Substitutions in a nanobody designed against an olive S-protein homolog

The target is the S-protein homolog from Olea europaea subsp. europaea.

Target sequence: MGYKPIVYSKKFNINFVNDLSNPITVRCLRGDWTARTGVPPHGGVAQFSFDCKDRDKPPILAQMYTVDSYYDLSVDIDIQKGCKDCAERGCFWSVRQDGLYQLINGKWVKVGYWDPDR

Starting nanobody, numbered sequentially along the chain: QVQLVESGGGLVQPGGSLRLSCAASGFTLSGYTMGWFRQDPGKEREFVAALFWRSGRTAYADSVKGRFTISRDNAKNTLYLQMNNPKPEDTAVYYCARRKGFAGIKRESDYAYWGQGTQVTVSS

In silico complex, binder last:
């Protein structure tokens, strides 16, 4: 009985574009692991890379925030899905005044809000 | 492996006080927005309080505002719910939870990881 496993890329990249006029910080968390970087305004980009060997680990929480706001933007990034969808060209989010957008099939789709109560 | 364990429940008199604890393991609690919920048998879990990870800002259900206080101790990796002036309608199983990415704060579906709960009974 032959079974061919799904072939996953070795790594995948996620990219956060700062489309605000102020700097942001992007922080990725998984368990006790953390990585963070500051991102310049007006199109600055943060990139993080993840190993597809980790596809059974919990999702990565990406958090995006400015110094002058109480609120943050966030997204969970499932590693197995990232390995399928983001391996060849990466995945991209845009941090905007009204929320968080993701590039999906060539179009920006709103996927998050600065005020989770709204 | 993410784990949340509630404790400190029990019987309390109306007008007294009780502090619930939620010990977190497998993650650094201060990096996540956390919430407390409560549940009567046969009902959906009801939002009680949330603590935002970065700002330390808090949100409360109207029914508990001014009486309950959510807080954390980062050195102990523990979330708290201080219950002052409890009323019989506060009787429930209380749960702590960790918020998802791309989520609000008041719905059960906004949270991915839950404790097993601790019973609070306010005598009538």
């Amino acid at each position: 009985m032959g079974y061919k496993p799904i072939v996953y890329s070795k790594k995948f990249n996620i990219n956060f574009v700062n489309d605000l006029s102020n700097p942001i910080t992007v922080r990725c968390l998984r368990g006790d692991w953390t990585a963070r970087t500051g991102v310049p305004p007006h199109g600055g980009v943060a990139q993080f890379s993840f190993d597809c060997k980790d596809r059974d680990k919990p999702p990565i929480l990406a958090q995006m925030y400015t110094v002058d706001s109480y609120y943050d933007l966030s997204v969970d990034i499932d590693i197995q899905k990232g390995c399928k969808d983001c391996a060849e060209r990466g995945c991209f989010w845009s941090v905007r005044q009204d929320g968080l957008y993701q590039l999906i099939n060539g179009k920006w789709v709103k996927v998050g809000y600065w005020d989770p109560d709204r | 492996q993410v784990q949340l364990v509630e404790s400190g429940g029990g019987l309390v008199q109306p007008g007294g006080s009780l502090r619930l604890s939620c010990a977190a393991s497998g993650f650094t609690l201060s990096g996540y927005t956390m919430g407390w919920f409560r549940q009567d048998p046969g009902k959906e879990r009801e939002f009680v309080a949330a603590l935002f990870w970065r700002s330390g800002r808090t949100a409360y259900a109207d029914s508990v505002k001014g009486r309950f206080t959510i807080s954390r101790d980062n050195a102990k990796n523990t979330l708290y719910l201080q219950m002052n002036n409890p009323k019989p309608e506060d009787t429930a199983v209380y749960y702590c939870a960790r918020r998802k990415g791309f989520a609000g704060i008041k719905r059960e579906s906004d949270y991915a990881y839950w404790g097993q709960g601790t019973q609070v009974t306010v005598s009538s």

All structures and changes in binding described here are computational predictions that have not been confirmed by measurement.

The first mutant carries Y32->G in CDR1, which lowers predicted affinity relative to the starting design, the initial reference. Binder Y32 rests against target L29 and L61, whereas the glycine mutant cannot be placed reliably on the target. Glycine has no side chain to cover the two leucines, so the loss of a hydrophobic contact is a likely cause. Y32 is kept.

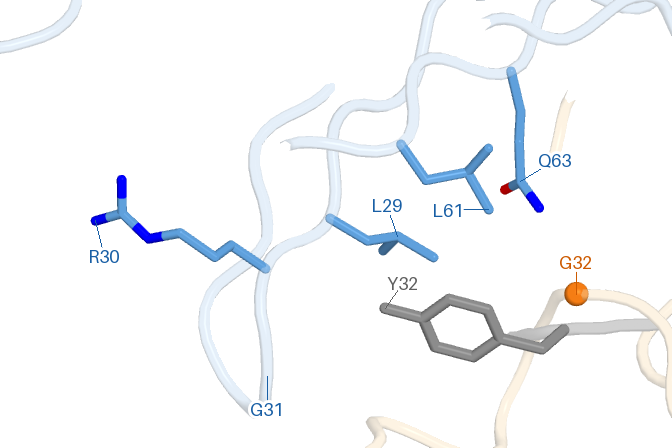
Y32->G is laid onto the reference pose beside target L29, R30, G31, L61 and Q63, with the old side chain in gray, the new one in orange and target residues in blue. Here and below, any dashes link polar atoms that lie close in one sampled model; the text goes by what most predictions agree on, which may be fewer bonds.

Introducing K106->F in CDR3 is predicted to lower binding to the target. Binder K106 only grazes target D117 in the reference, yet the mutant has no dependable binding mode. The substitution puts a bulky hydrophobic ring in place of a positive charge, which probably suits the neighborhood of an aspartate poorly. The lysine stays.

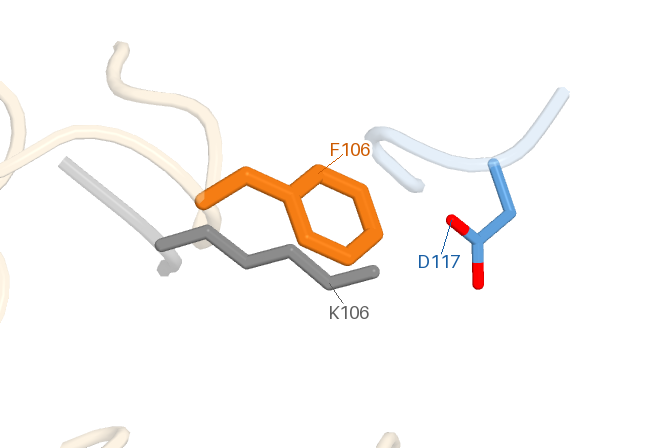
K106->F is shown with target D117.

For G101->A in CDR3, the computed result is poorer binding. The backbone of binder G101 forms a hydrogen bond to target D76, and with alanine the position of the binder becomes uncertain. The added methyl group may crowd this close approach or disfavor a backbone conformation that glycine adopts easily. The reference is unchanged.

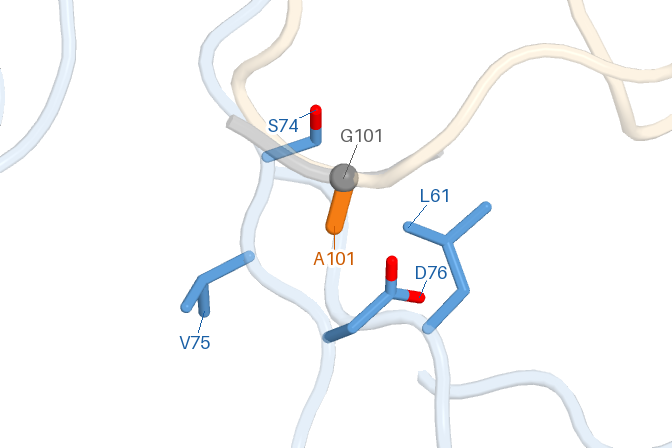
G101->A is laid onto the reference pose beside target L61, S74, V75 and D76.

Adding G104->S to CDR3 is expected to make binding weaker. Binder G104 has no persistent contact with the target, and the serine mutant yields no convincing complex. The contacts do not explain this result, although the loop may need the flexibility of glycine here. The substitution is dropped.

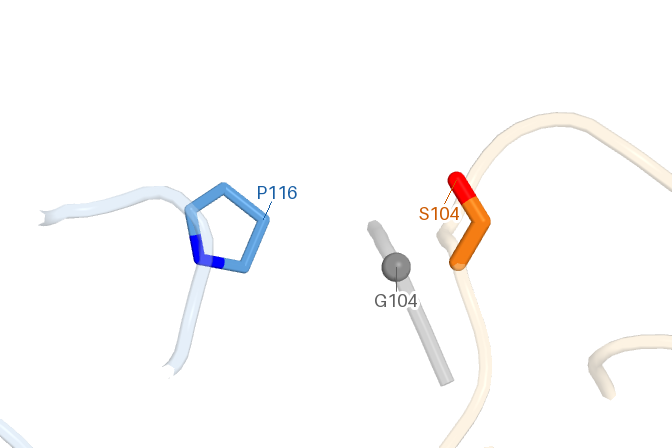
G104->S is shown with target P116.

In CDR1, F27->N pushes predicted binding downward. The ring of binder F27 lies against target G31, while the asparagine mutant has no well-defined placement. A glycine leaves its backbone open to a flat aromatic ring, and a small polar amide is presumably a poor replacement in that role. F27 is retained.

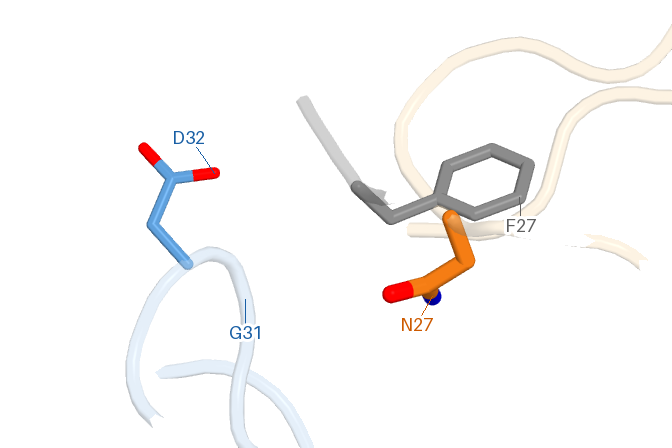
F27->N is shown with target G31 and D32.

Should A103->G be adopted in CDR3, the target is predicted to be held more weakly. Binder A103 makes no lasting contact in the reference, and the mutant cannot be positioned with any certainty. No particular lost contact accounts for this, but glycine may leave the loop too mobile. The reference keeps its alanine.

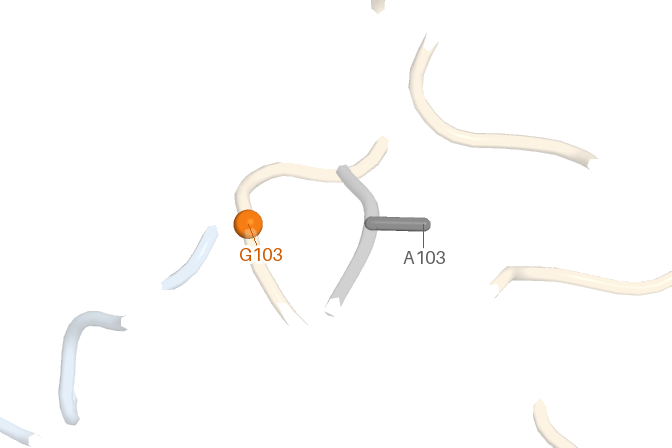
A103->G is shown with no target residue close enough to be drawn.

The effect of F52->L in CDR2 is to lower modelled affinity. Binder F52 sits against target P116, and the leucine mutant lacks a reliable bound arrangement. Aromatic rings pair well with proline rings, which suggests that the flat face of phenylalanine offers something that a branched hydrophobic side chain does not. F52 remains in place.

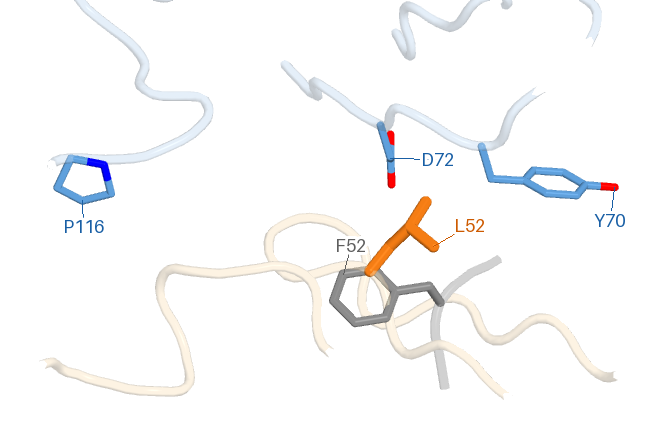
F52->L is shown with target Y70, D72 and P116.

Introducing W53->Y in CDR2 is also predicted to reduce binding. Binder W53 lies against target R27, Q63, Y65 and D72 and forms a hydrogen bond to D72, but no trustworthy complex emerges with tyrosine. Although tyrosine is aromatic and can donate a hydrogen bond, its ring is smaller and its donor sits elsewhere. It probably cannot fill the site and reach the aspartate as the indole does, and it is not carried forward.

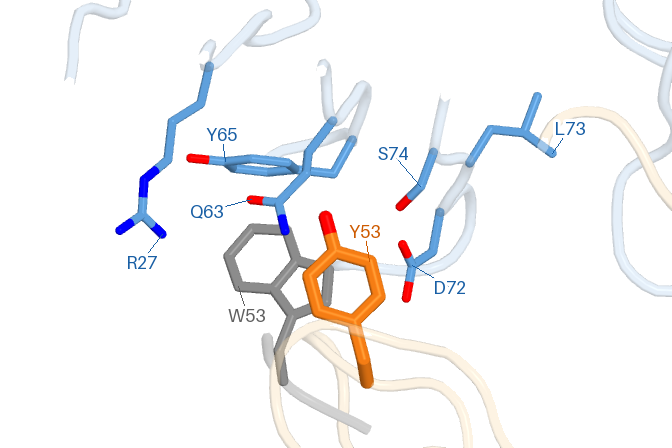
W53->Y is shown with target R27, Q63, Y65, D72, L73 and S74.

For F102->T in CDR3, the computed result is greatly improved binding. Binder F102 presses against target V111 and G112, whereas T102 only brushes target S74. The gains appear elsewhere, as binder R57 settles against target Y70 and binder K106 forms a salt bridge with target D117. One interpretation is that the bulky ring holds the binder in a less favorable position, and that the smaller, polar threonine lets other residues engage. A side chain can thus make contacts of its own and still be a poor choice for the interface as a whole. This mutant becomes the reference.

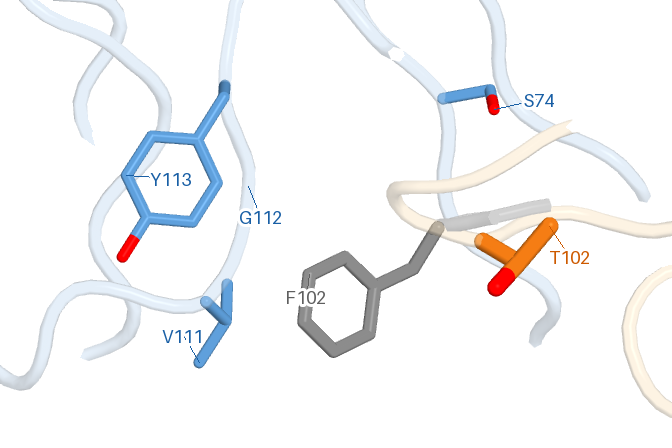
F102->T is shown with target S74, V111, G112 and Y113.

Adding G31->N to CDR1 of the new reference is expected to make binding tighter. Binder G31 uses its backbone to form hydrogen bonds with target R27 and Q63. N31 keeps the backbone bond to Q63, and its side chain both lies against R27 and forms a hydrogen bond to it. Elsewhere, binder R54 gains packing and a salt bridge with target D72, while the salt bridge between binder K106 and target D117 is lost. An amide oxygen is a good acceptor for arginine, which plausibly contributes to the net gain. The mutant, carrying N31 and T102, becomes the reference.

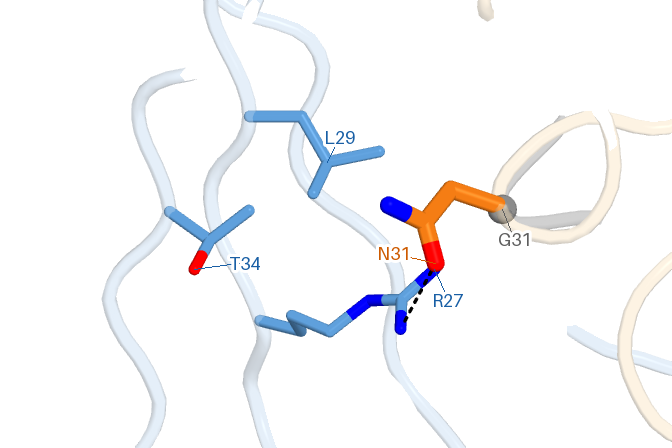
Binder G31->N is shown with target R27, L29 and T34.

In CDR2, W53->N moves predicted binding downward. Tryptophan fits closely against target R27, Q63, Y65 and D72, whereas asparagine only skims R27, Q63 and D72, no longer reaches Y65 and lacks the hydrogen bond to D72. Binder R54 also loses its packing against target D72. A new hydrogen bond from binder Y32 to the backbone of target G31 and a restored salt bridge from binder K106 to target D117 do not compensate. Together with the tyrosine mutant, this suggests that the site needs the size and shape of an indole. W53 is kept.

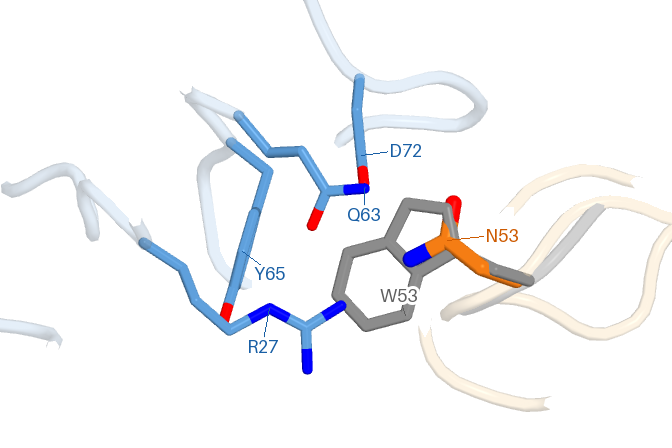
W53->N is shown with target R27, Q63, Y65 and D72.

If N31->F is adopted in CDR1, the target is expected to be held more weakly. Binder F31 retains the backbone bond to target Q63 and lies against target L29 as well as R27, but it cannot form the side-chain hydrogen bond that asparagine makes to R27. Binder R99 gains a salt bridge with target D115, while binder R54 loses both its packing and its salt bridge with target D72. Across glycine, asparagine and phenylalanine, a polar partner for the target arginine appears to matter more than added bulk. N31 stays.

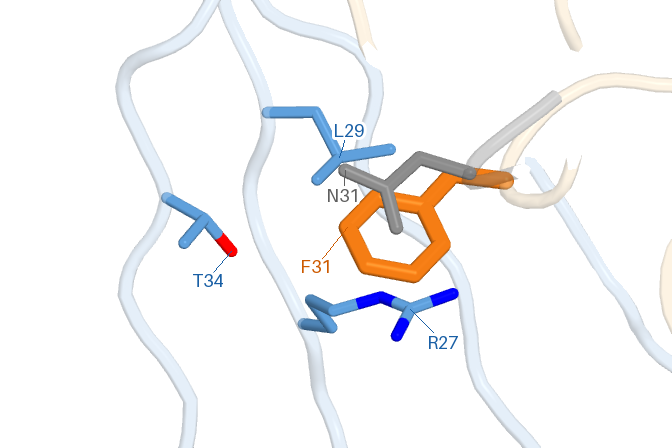
N31->F is shown with target R27, L29 and T34.

The effect of Y32->R in CDR1 is a drop in predicted affinity. Binder R32 keeps the contact with target L61, gives up the one with L29 and forms a salt bridge with target D76, and the binder shifts on the target. Binder G101 gains a backbone-to-backbone hydrogen bond with target S74, and binder T102 bonds to the backbone of target V111 and rests against G112. However, binder N31 loses its packing against target R27, and binder R54 loses its packing and salt bridge with target D72. As with glycine at this position, the result suggests that covering both leucines matters, even when a new charge pair is available. The reference retains Y32.

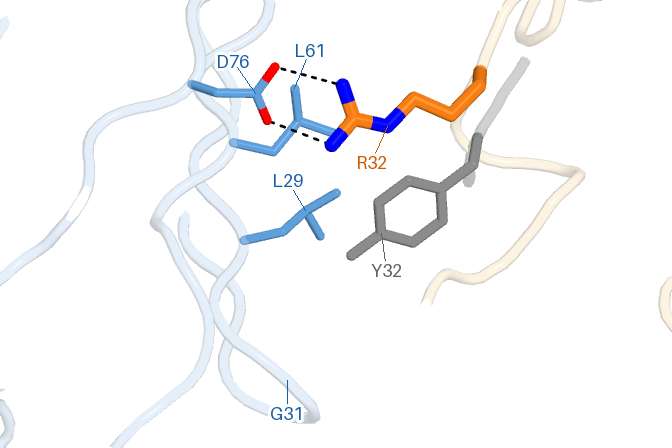
Y32->R is shown with target L29, G31, L61 and D76.

Introducing T28->S in CDR1 is predicted to lower binding. Binder T28 makes only a glancing contact with target D32, and serine makes no consistent contact at all. Binder S55 gains a hydrogen bond to the backbone of target Y70, but the packing of binder N31 against target R27 and the salt bridge from binder R54 to target D72 disappear. The effect seems indirect, perhaps because the branched threonine helps to hold CDR1 in shape. The substitution is set aside.

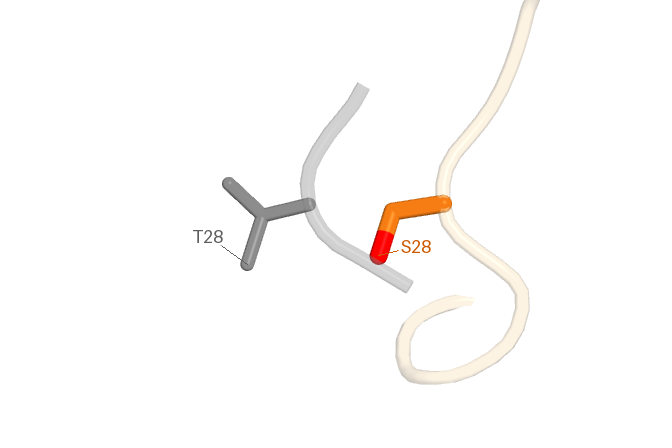
T28->S is shown with no target residue close enough to be drawn.

For I105->T in CDR3, the computed result is essentially unaffected binding. Binder I105 lightly touches target P116 and D117, while T105 forms hydrogen bonds to D117 through both its backbone and its side chain. These bonds may largely replace ones that the same groups would make with water, leaving little net benefit. The reference keeps I105.

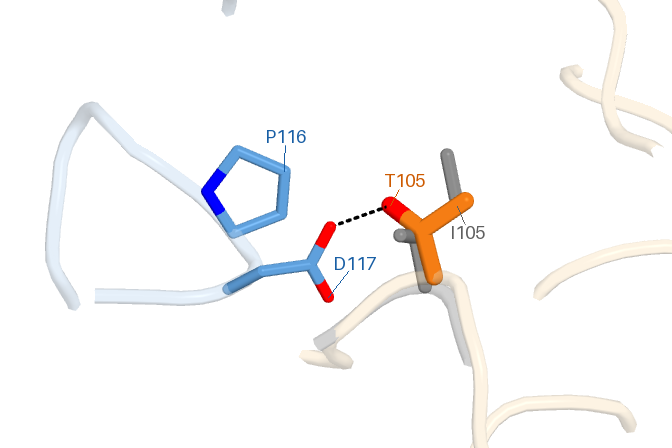
I105->T is shown with target P116 and D117.

Adding A103->S to CDR3 is expected to make binding tighter. Binder A103 has only a marginal contact with target P116 in the reference, whereas S103 sits against target G112 and forms a hydrogen bond to the backbone of target Y113. The salt bridge between binder K106 and target D117 returns, although binder R54 loses its packing against target D72. Serine, like alanine, restrains the backbone more than glycine does, and its hydroxyl probably adds an anchor to the target main chain. That would fit the predicted order of serine, then alanine, then glycine. The substitution is carried forward.

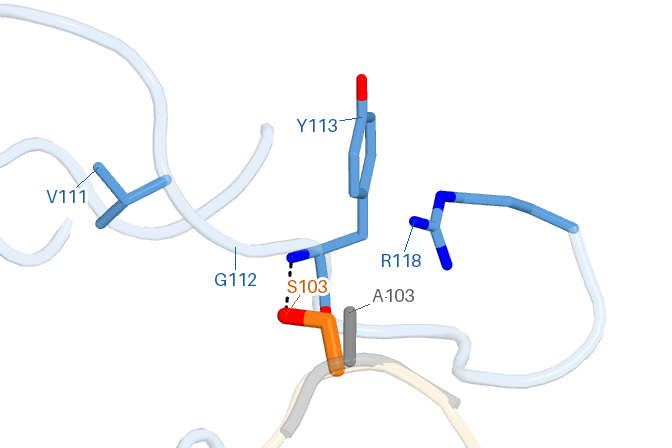
A103->S is shown with target V111, G112, Y113 and R118.

The best design overall combines G31->N, F102->T and A103->S. It is predicted to bind far better than the starting nanobody, and its interface is modelled with confidence.

Final sequence: QVQLVESGGGLVQPGGSLRLSCAASGFTLSNYTMGWFRQDPGKEREFVAALFWRSGRTAYADSVKGRFTISRDNAKNTLYLQMNNPKPEDTAVYYCARRKGTSGIKRESDYAYWGQGTQVTVSS

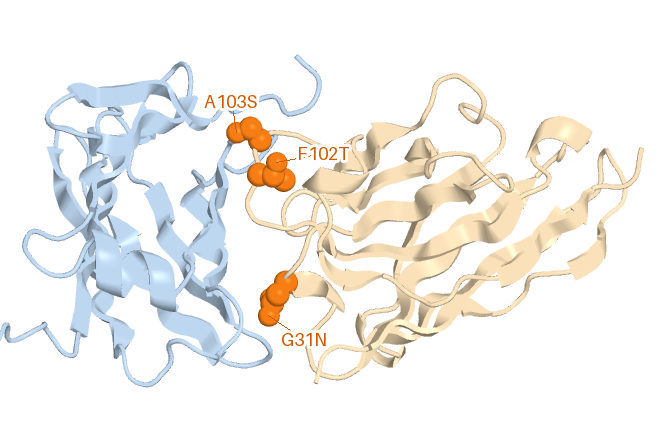
The whole final complex is shown with the target in pale blue, the binder in pale orange and the side chains that differ from the start as orange spheres.

The predictions favor a binder whose CDR1 and CDR2 carry the interface on aromatic side chains. Binder F27 covers target G31, Y32 covers target L29 and L61, F52 meets target Y71 and P116, and W53 spans target R27, Q63, Y65 and D72. Around these rings, polar residues are favored, notably an asparagine at binder position 31 to pair with target R27. Binder R54 contacts target Y65 and S69, and binder R57 contacts target Y70, although neither arginine is tested by substitution.

In CDR3, the predictions favor small side chains, with glycine at 101 beside target D76, threonine at 102 with its backbone bonded to target S74, serine at 103 to reach the backbone of target Y113, and glycine at 104. Position 105 accepts either isoleucine or threonine, and lysine at 106 complements target D117. The predictions argue against shrinking the aromatic residues of CDR1 and CDR2, replacing the glycines at 101 and 104, trimming threonine 28 to serine or residue 103 to glycine, and placing phenylalanine at binder position 31, 102 or 106.